# Side-chain replacements in a minibinder against a PIN domain-containing protein

The chosen site on this PIN domain-containing protein poses a problem of mixed chemistry. Aromatic and aliphatic side chains lie beside glutamates and exposed backbone, so a binder must cover nonpolar surface without leaving polar groups unpaired. The binder here is a helical miniprotein of 85 residues that faces the site with helices 3 and 4.

Target sequence: MPTIVLDTNILVAALLRGGGSARTVVRACLTGQYLPVLGPALFAEYEEVLGREALFADAVLPANEREEVFNGFLHQCQWIEVFFGWRPNLPDEADNHLIELAIAAQADAIVTRNLRDVARGELKFPNLKVLTPEQCLEEFPCPR

Starting binder: MDEFIEELKEKLKEAGMEEYADLVIEVIEAFVDKFGDDSLDPQSMDVMVELMRLLFRQAKKNGVGKNDIEELMNIFFQVFNKKKQ

Co-folded model of the target and the binder:
Amino acid sequence: MPTIVLDTNILVAALLRGGGSARTVVRACLTGQYLPVLGPALFAEYEEVLGREALFADAVLPANEREEVFNGFLHQCQWIEVFFGWRPNLPDEADNHLIELAIAAQADAIVTRNLRDVARGELKFPNLKVLTPEQCLEEFPCPR
Amino acid sequence: MDEFIEELKEKLKEAGMEEYADLVIEVIEAFVDKFGDDSLDPQSMDVMVELMRLLFRQAKKNGVGKNDIEELMNIFFQVFNKKKQ
Repeated sequence: MPTIVLDTNILVAALLRGGGSARTVVRACLTGQYLPVLGPALFAEYEEVLGREALFADAVLPANEREEVFNGFLHQCQWIEVFFGWRPNLPDEADNHLIELAIAAQADAIVTRNLRDVARGELKFPNLKVLTPEQCLEEFPCPR
Repeated sequence: MDEFIEELKEKLKEAGMEEYADLVIEVIEAFVDKFGDDSLDPQSMDVMVELMRLLFRQAKKNGVGKNDIEELMNIFFQVFNKKKQ
């Protein structure tokens, strides 16, 4: 079972649309086919971003169903303690928390569409893959 | 519950974060108010997730800085995970 770090934007995309690879990756997490990991920084980002109701004005799922999916996703996550003061050697602070979590969890992949910024960490950690949702489903096939 | 709260207070003291003791109590009280007296199961990941969500919301409401919120989450996880050994 692959262990993944799911970028917040992928979770948002899964909640906004009625299908697609982002939704399929989240379903794989909800069904226990992927192991999503969480730490304090990513959890805080999830809560802050998903609390922005304007972001979901055109979402396919109503607010109560989005909350149910989010809670179900959180309950599937393995919590990883990321020690305060651990220092990544990365130039772009915006995505440092994804790489820090992935290294601490020994994750198989970070799933994101922002490959350029996160891929700098991949060059330093050759066993860590940075994949789009489509690439993740190709690399780690799961039954639909 | 009293042991869970006392362990949280002890961890706050170890981290130099005793100023957040009242916040931590408010988080536990909010959990008990929402889910009932005997719902606090330290071995349940569902309980842990709900406590983390309440912690984040209460800490943000009280203007707690980002780094302290993250440390508080680690403290909650440490106390929770200790019971799983």

All structures and binding outcomes are computed, and none has been tested by experiment. Each candidate carries replacements in the binder and is compared with the template, the best design up to that point. Replacements are carried forward only where stated.

## Aspartate 46 to valine and glutamate 50 to histidine

In binder helix 3, Asp46 lies against target His75 and hydrogen-bonds to it, while Glu50 grazes target Asn71 and His75. When both replacements enter the template, predicted binding is essentially unchanged. Val46 still rests on His75, and His50 finds no steady partner. The lost hydrogen bond appears dispensable in this setting.

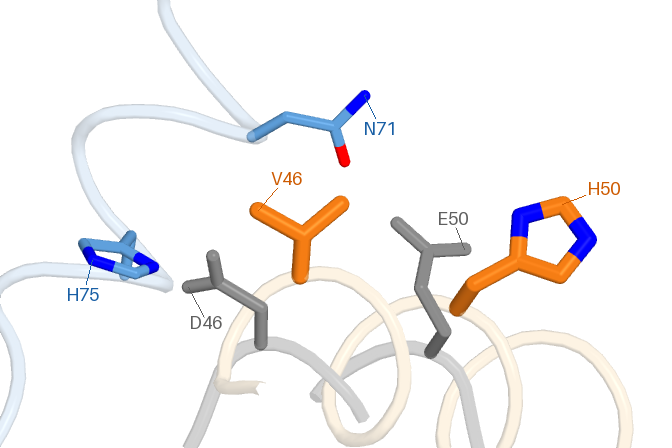
Aspartate 46 to valine and glutamate 50 to histidine near target Asn71 and His75, with old side chains gray, new ones orange and target residues blue. Throughout, dashed lines are the polar contacts of just the one model drawn; the text follows the consensus of the predictions, so the two can differ.

## Glutamate 70 to aspartate

Binder Glu70, in helix 4, lies on target Pro40 and Ala41. Modeling suggests that the binder loses affinity upon this replacement. Asp70 leaves both partners and only brushes target Ala44 and Arg87. Since the charge is the same, the likely cause is the missing methylene group, which helps glutamate cover this nonpolar spot.

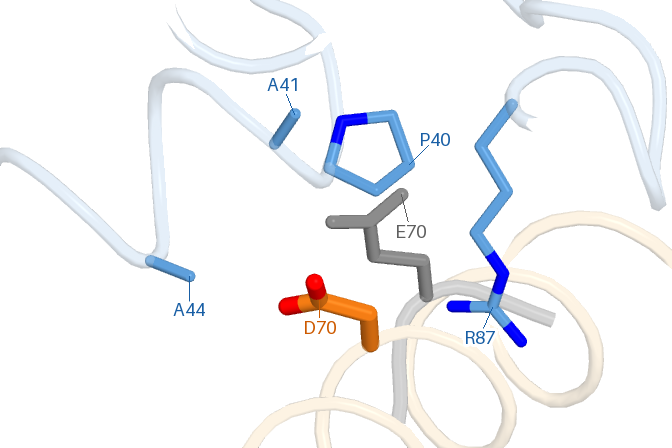
Glutamate 70 to aspartate, with target Pro40, Ala41, Ala44 and Arg87.

## Methionine 45 to glutamine

Binder Met45, in helix 3, makes only glancing contact with target His75. When glutamine is modeled here, the complex is stabilized. Gln45 hydrogen-bonds to the backbone of target Cys77 and lies against Trp79. The amide probably helps by pairing with exposed backbone, which methionine does poorly. This candidate becomes the template.

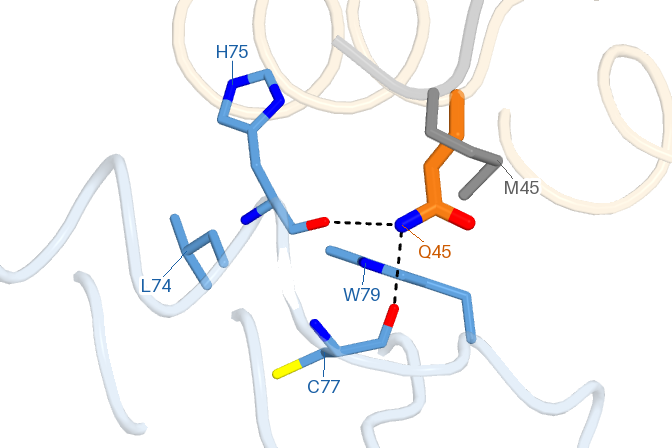
Methionine 45 to glutamine, with target Leu74, His75, Cys77 and Trp79.

## Aspartate 46 to arginine and lysine 66 to proline

Binder Asp46 hydrogen-bonds to target His75, whereas Lys66, in helix 4, has no steady target contact. The prediction for this pair is impaired binding. Arg46 touches His75 without the hydrogen bond, and binder Gln45 and Val49 lose contact with target Trp79. Because the earlier valine candidate tolerates losing that bond, arginine's size and charge, or helix distortion by proline, are likelier causes.

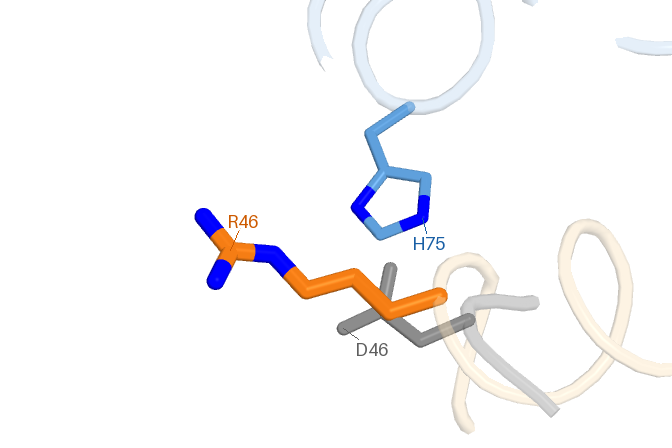
Aspartate 46 to arginine, with target His75.

## Arginine 53 to asparagine

Binder Arg53, in helix 3, lies across target Phe43, Phe70 and Leu74, forms salt bridges with Glu47 and Glu67, and hydrogen-bonds to Asn71. The predicted grip of the asparagine variant loosens. Asn53 barely reaches target Phe43, Glu47, Asn71 and Leu74. A short, neutral side chain presumably replaces neither arginine's long hydrocarbon stem nor its charged tip.

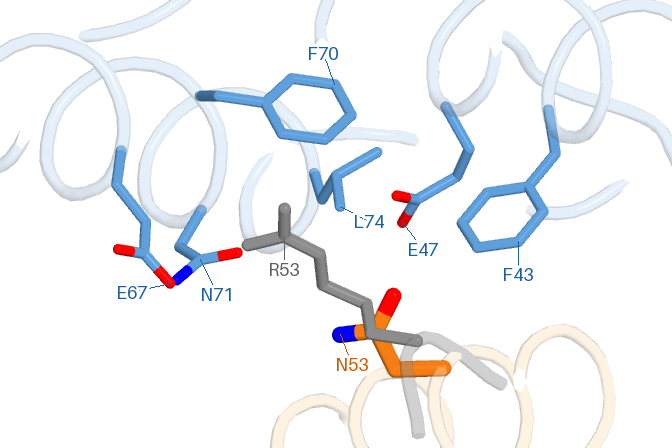
Arginine 53 to asparagine, with target Phe43, Glu47, Glu67, Phe70, Asn71 and Leu74.

## Methionine 52 to histidine

Binder Met52, in helix 3, contacts the rings of target Phe43 and Trp79. When histidine is introduced into the template, predicted binding is weakened. His52 keeps Trp79 but loses Phe43, and binder Glu50 gives up its hydrogen bonds to target Asn71 and His75. A flexible, nonpolar chain probably fits between these aromatics better than a rigid, polar ring.

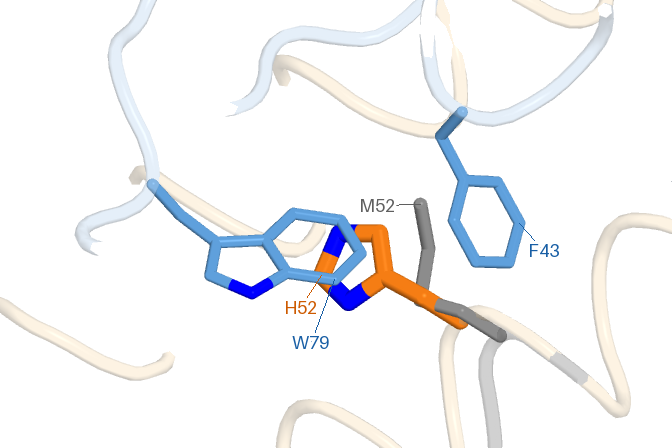
Methionine 52 to histidine, with target Phe43 and Trp79.

## Methionine 48 to phenylalanine and phenylalanine 77 to isoleucine

Binder Met48, in helix 3, touches target Trp79, and Phe77, in helix 4, touches Pro40, Trp79, Ile80 and Glu81. Modeling suggests that the binder gains a great deal of affinity upon these replacements. Both new side chains keep their predecessors' partners, so the contacts alone do not explain the gain. Moving the aromatic ring between helices may improve the fit around Trp79, but neither replacement is tested separately. Both are carried into the template.

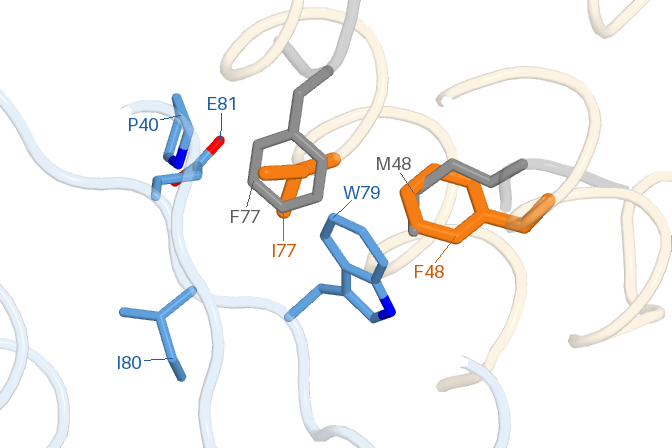
Methionine 48 to phenylalanine and phenylalanine 77 to isoleucine, with target Pro40, Trp79, Ile80 and Glu81.

## Asparagine 67 to lysine

Binder Asn67, in helix 4, rests on target Phe84. When lysine is modeled here, the stability of the complex is about the same. Lys67 makes no steady target contact, which suggests that this peripheral interaction contributes little.

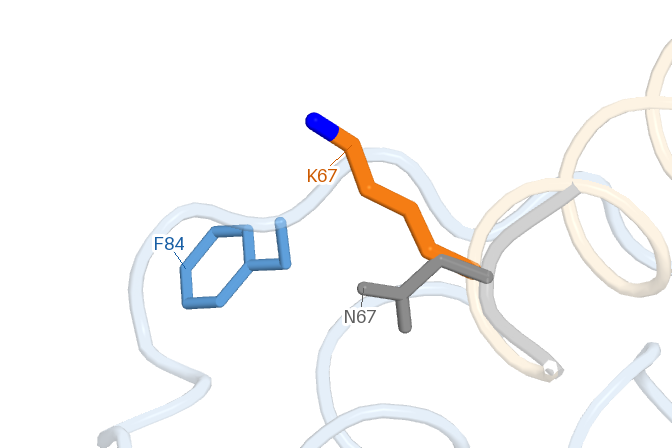
Asparagine 67 to lysine, with target Phe84.

## Isoleucine 5 to leucine, phenylalanine 56 to tyrosine and glutamate 70 to valine

Binder Ile5, in helix 1, has no steady target contact. Phe56, in helix 3, lies on target Ala44, Glu47 and Glu48, and binder Glu70 on Pro40 and Ala41. The prediction for this combination is impaired binding. Tyr56 loses Glu48, Val70 trades Ala41 for target Phe84, and Leu5 stays out of the interface. A poorly accommodated hydroxyl or valine's short reach could be responsible, but the effects cannot be separated.

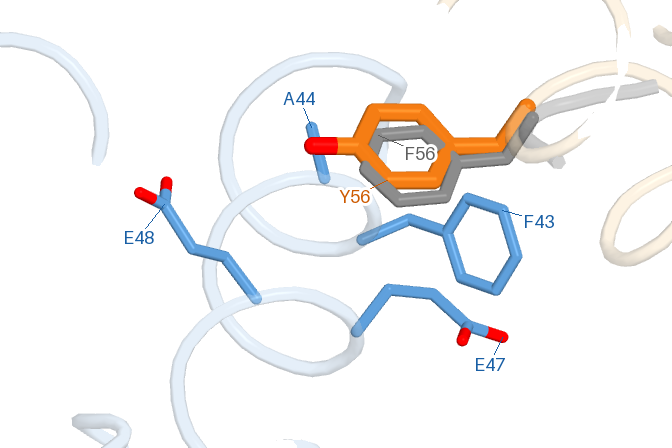
Phenylalanine 56 to tyrosine, with target Phe43, Ala44, Glu47 and Glu48.

## Glutamine 45 to methionine, methionine 52 to glutamate and isoleucine 77 to valine

Binder Gln45 now hydrogen-bonds to the backbone of target His75 and Cys77. Met52 touches target Phe43 and Trp79, and Ile77 touches Pro40, Trp79, Ile80 and Glu81. The predicted grip of this variant loosens sharply. Met45 lacks the backbone bonds, Glu52 loses Phe43, and Val77 loses Pro40 and Ile80. All of these may contribute, as may placing a carboxylate against aromatic surface.

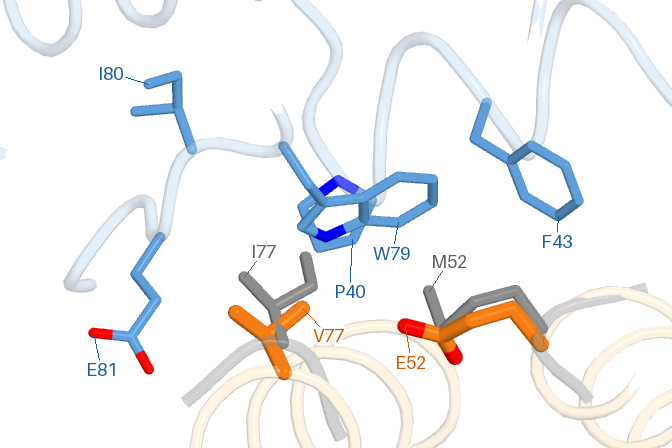
Methionine 52 to glutamate and isoleucine 77 to valine, with target Pro40, Phe43, Trp79, Ile80 and Glu81.

## Arginine 53 to aspartate, isoleucine 77 to tyrosine and glutamine 78 to arginine

Binder Arg53 pairs with target Glu47 and Glu67, Ile77 spans target Pro40 and Trp79 through Glu81, and Gln78, in helix 4, touches Glu81. When these replacements enter the template, predicted binding is greatly weakened. Asp53 loses arginine's network and brings negative charge close to Glu47, while Tyr77 loses Pro40 and Ile80. A new salt bridge from Arg78 to Glu81 does not compensate. Charge reversal is a plausible contributor, given the asparagine result at 53, although it is not isolated.

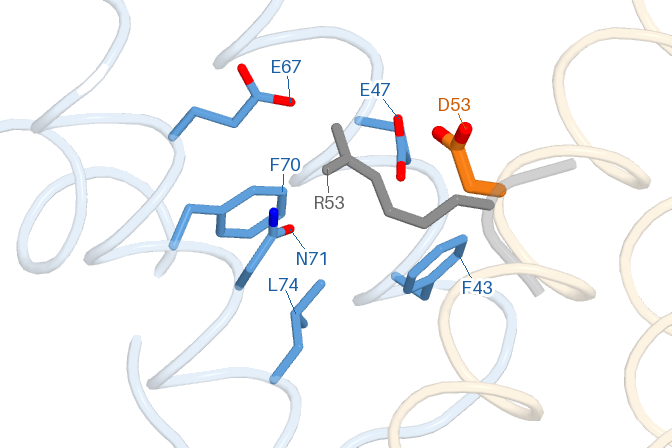
Arginine 53 to aspartate, with target Phe43, Glu47, Glu67, Phe70, Asn71 and Leu74.

## Asparagine 67 to lysine, glutamate 70 to isoleucine and methionine 73 to leucine

In binder helix 4, Asn67 touches target Phe84, Glu70 touches Pro40 and Ala41, and Met73 touches Pro40 and Phe43. Modeling suggests that the binder gains affinity upon these replacements. Ile70 covers the same partners without a charge, Leu73 additionally reaches target Ala44, and Lys67 merely grazes Arg87. Since the lysine alone makes little difference, better nonpolar coverage from 70, 73 or both is the likely explanation. All three are carried into the template.

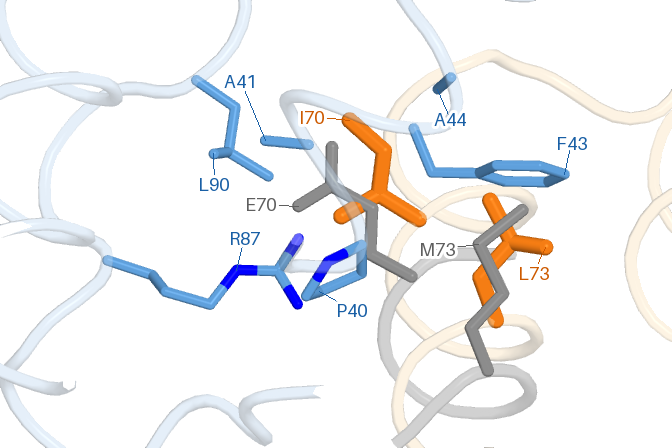
Glutamate 70 to isoleucine and methionine 73 to leucine, with target Pro40, Ala41, Phe43 and Ala44.

## Glycine 65 to serine, glutamate 71 to glutamine and asparagine 74 to glutamine

Binder Gly65, in a loop, and Glu71, in helix 4, have no steady target contacts. Asn74, also in helix 4, touches target Pro40 and Glu81 and hydrogen-bonds to the Val82 backbone. When these replacements are modeled, the complex is essentially unaffected. Ser65 and Gln71 remain unengaged, and Gln74 reproduces asparagine's contacts, probably because it keeps the amide.

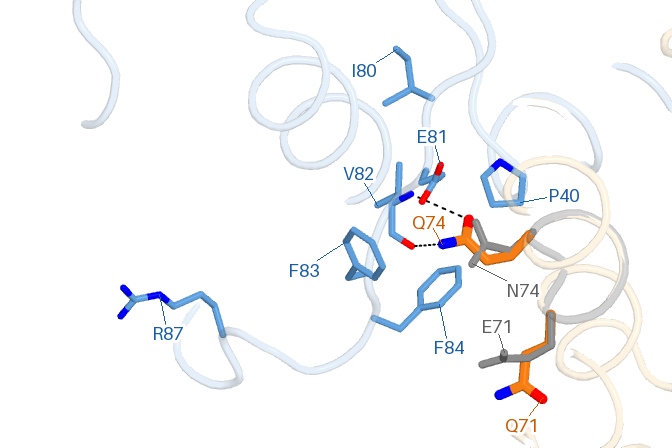
Glutamate 71 to glutamine and asparagine 74 to glutamine, with target Pro40, Glu81 and Val82.

## Asparagine 74 to glutamine and glutamine 78 to methionine

Binder Asn74 bonds to the backbone of target Val82, and Gln78 lies against target Glu81. The prediction for this pair is largely unaltered binding. Gln74 keeps the bond, Met78 adds contact with target Phe83, and binder Asn81 gains a hydrogen bond to target Glu81. These additions may be too exposed to matter.

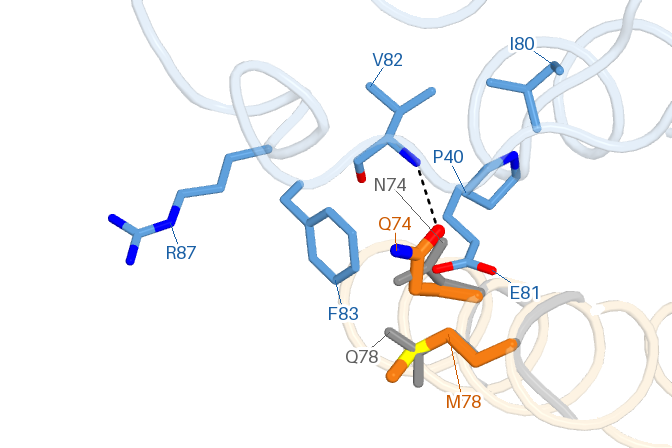
Asparagine 74 to glutamine and glutamine 78 to methionine, with target Pro40, Glu81, Val82 and Phe83.

## Aspartate 46 to serine and asparagine 74 to glutamine

Binder Asp46 hydrogen-bonds to target His75, and Asn74 to the Val82 backbone. The predicted grip of this variant neither tightens nor loosens appreciably. Gln74 preserves its contacts, while Ser46 scarcely touches His75. As in the valine candidate, the aspartate's hydrogen bond seems to add little.

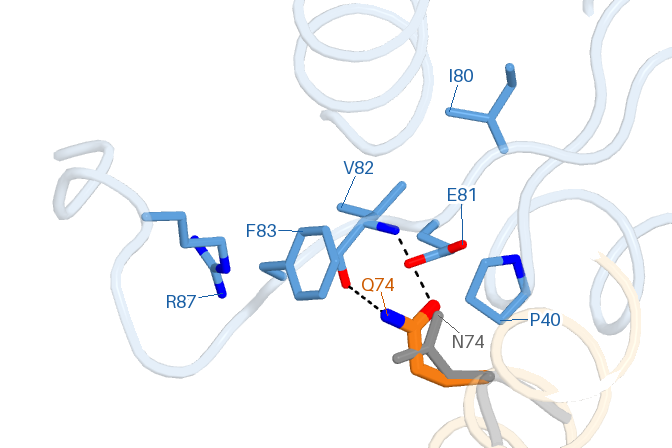
Asparagine 74 to glutamine, with target Pro40, Glu81, Val82 and Phe83.

## Valine 49 to leucine and leucine 73 to arginine

Binder Val49, in helix 3, sits on target Leu74, and Leu73 sits on Pro40, Phe43 and Ala44. When both replacements enter the template, predicted binding is severely weakened. No reliable bound arrangement emerges, so new contacts cannot be assigned. Burying arginine's charge on a nonpolar patch is a plausible cause, and the larger leucine may also crowd the interface.

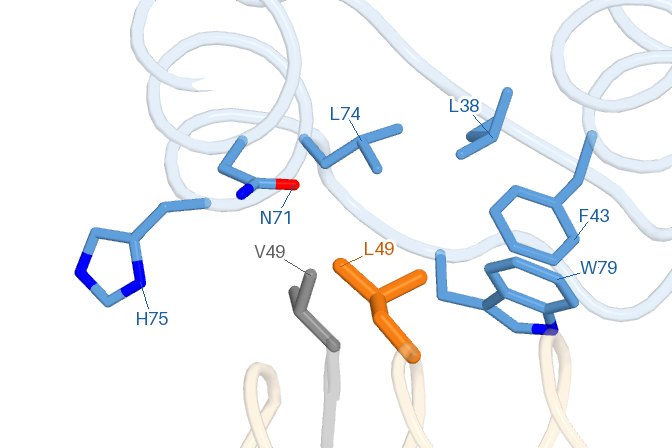
Valine 49 to leucine, with target Phe43, Leu74, His75 and Trp79.

## Isoleucine 5 to leucine and asparagine 74 to glutamine

Binder Ile5 lacks steady target contacts, while Asn74 meets target Pro40, Glu81 and Val82. Modeling suggests that the binder retains about the same affinity upon these replacements. Leu5 stays away from the target, and Gln74 keeps asparagine's partners. This suggests that the earlier loss in the candidate containing Leu5 arises at position 56 or 70.

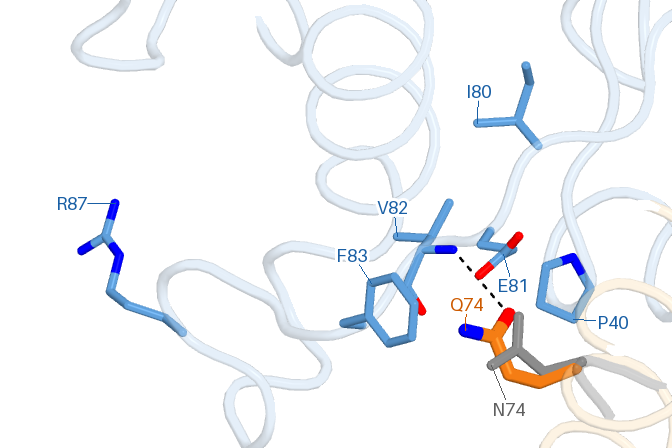
Asparagine 74 to glutamine, with target Pro40, Ile80, Glu81 and Val82.

## Asparagine 74 to glutamine

Binder Asn74 touches target Pro40 and Glu81 and bonds to the Val82 backbone. When glutamine is modeled as the sole replacement, the complex is essentially unaffected. These contacts persist, and binder Asn81 gains a hydrogen bond to target Glu81. The position apparently accepts an amide of either length.

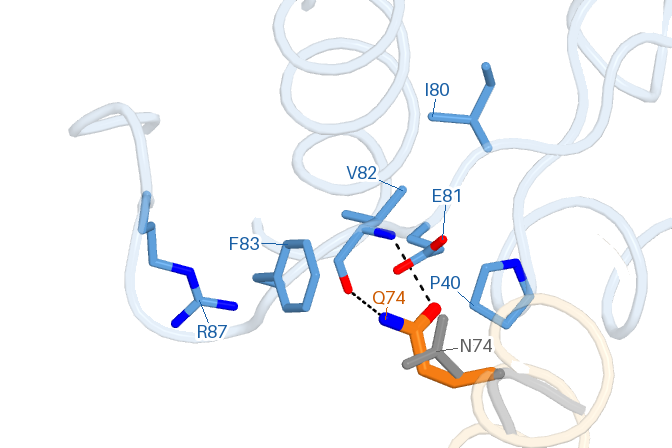
Asparagine 74 to glutamine alone, with target Pro40, Glu81, Val82 and Arg87.

## The resulting design

The best design carries methionine 45 to glutamine, methionine 48 to phenylalanine, asparagine 67 to lysine, glutamate 70 to isoleucine, methionine 73 to leucine and phenylalanine 77 to isoleucine. It is predicted to bind far better than the starting binder, and its interface is modeled with confidence.

Final binder: MDEFIEELKEKLKEAGMEEYADLVIEVIEAFVDKFGDDSLDPQSQDVFVELMRLLFRQAKKNGVGKKDIIELLNIFIQVFNKKKQ

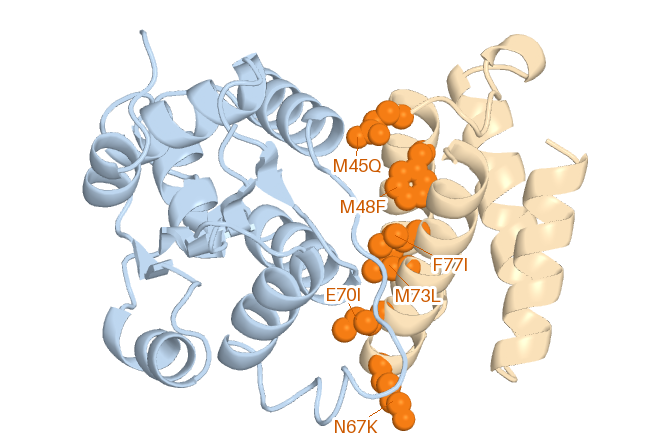
The whole final complex, with the target pale blue, the binder pale orange and side chains that differ from the start as orange spheres.

## What the target asks of a binder

The predictions favor closely fitted nonpolar side chains over the center of the site. Binder Phe48, Met52 and Ile77 surround target Trp79, with Met52 also reaching Phe43. Binder Ile70 and Leu73 cover target Pro40 and its neighbors, while Val49 rests on Leu74 and Phe56 on Ala44 and Glu47. Support for most of these choices comes from combined replacements.

Among polar contacts, the predictions favor a long, positive side chain at binder position 53, where arginine crosses nonpolar surface and pairs with target Glu47 and Glu67. Binder Arg57 and Lys60 add salt bridges to target Glu67 and Glu48, although neither is varied here. Glutamine at binder position 45 suits the exposed backbone of target His75 and Cys77, and either amide at 74 serves the Val82 backbone. Binder positions 46, 67 and 78 appear more permissive.

The predictions disfavor short side chains at binder position 53, polar ones at 52 and aspartate at 70. Valine or tyrosine at 77, arginine at 73 and proline at 66 occur only in combinations with weaker predicted binding, and so warrant caution. Extra contacts at the rim bring no evident benefit in the models, which instead favor covering the nonpolar center while keeping the arginine and backbone interactions intact.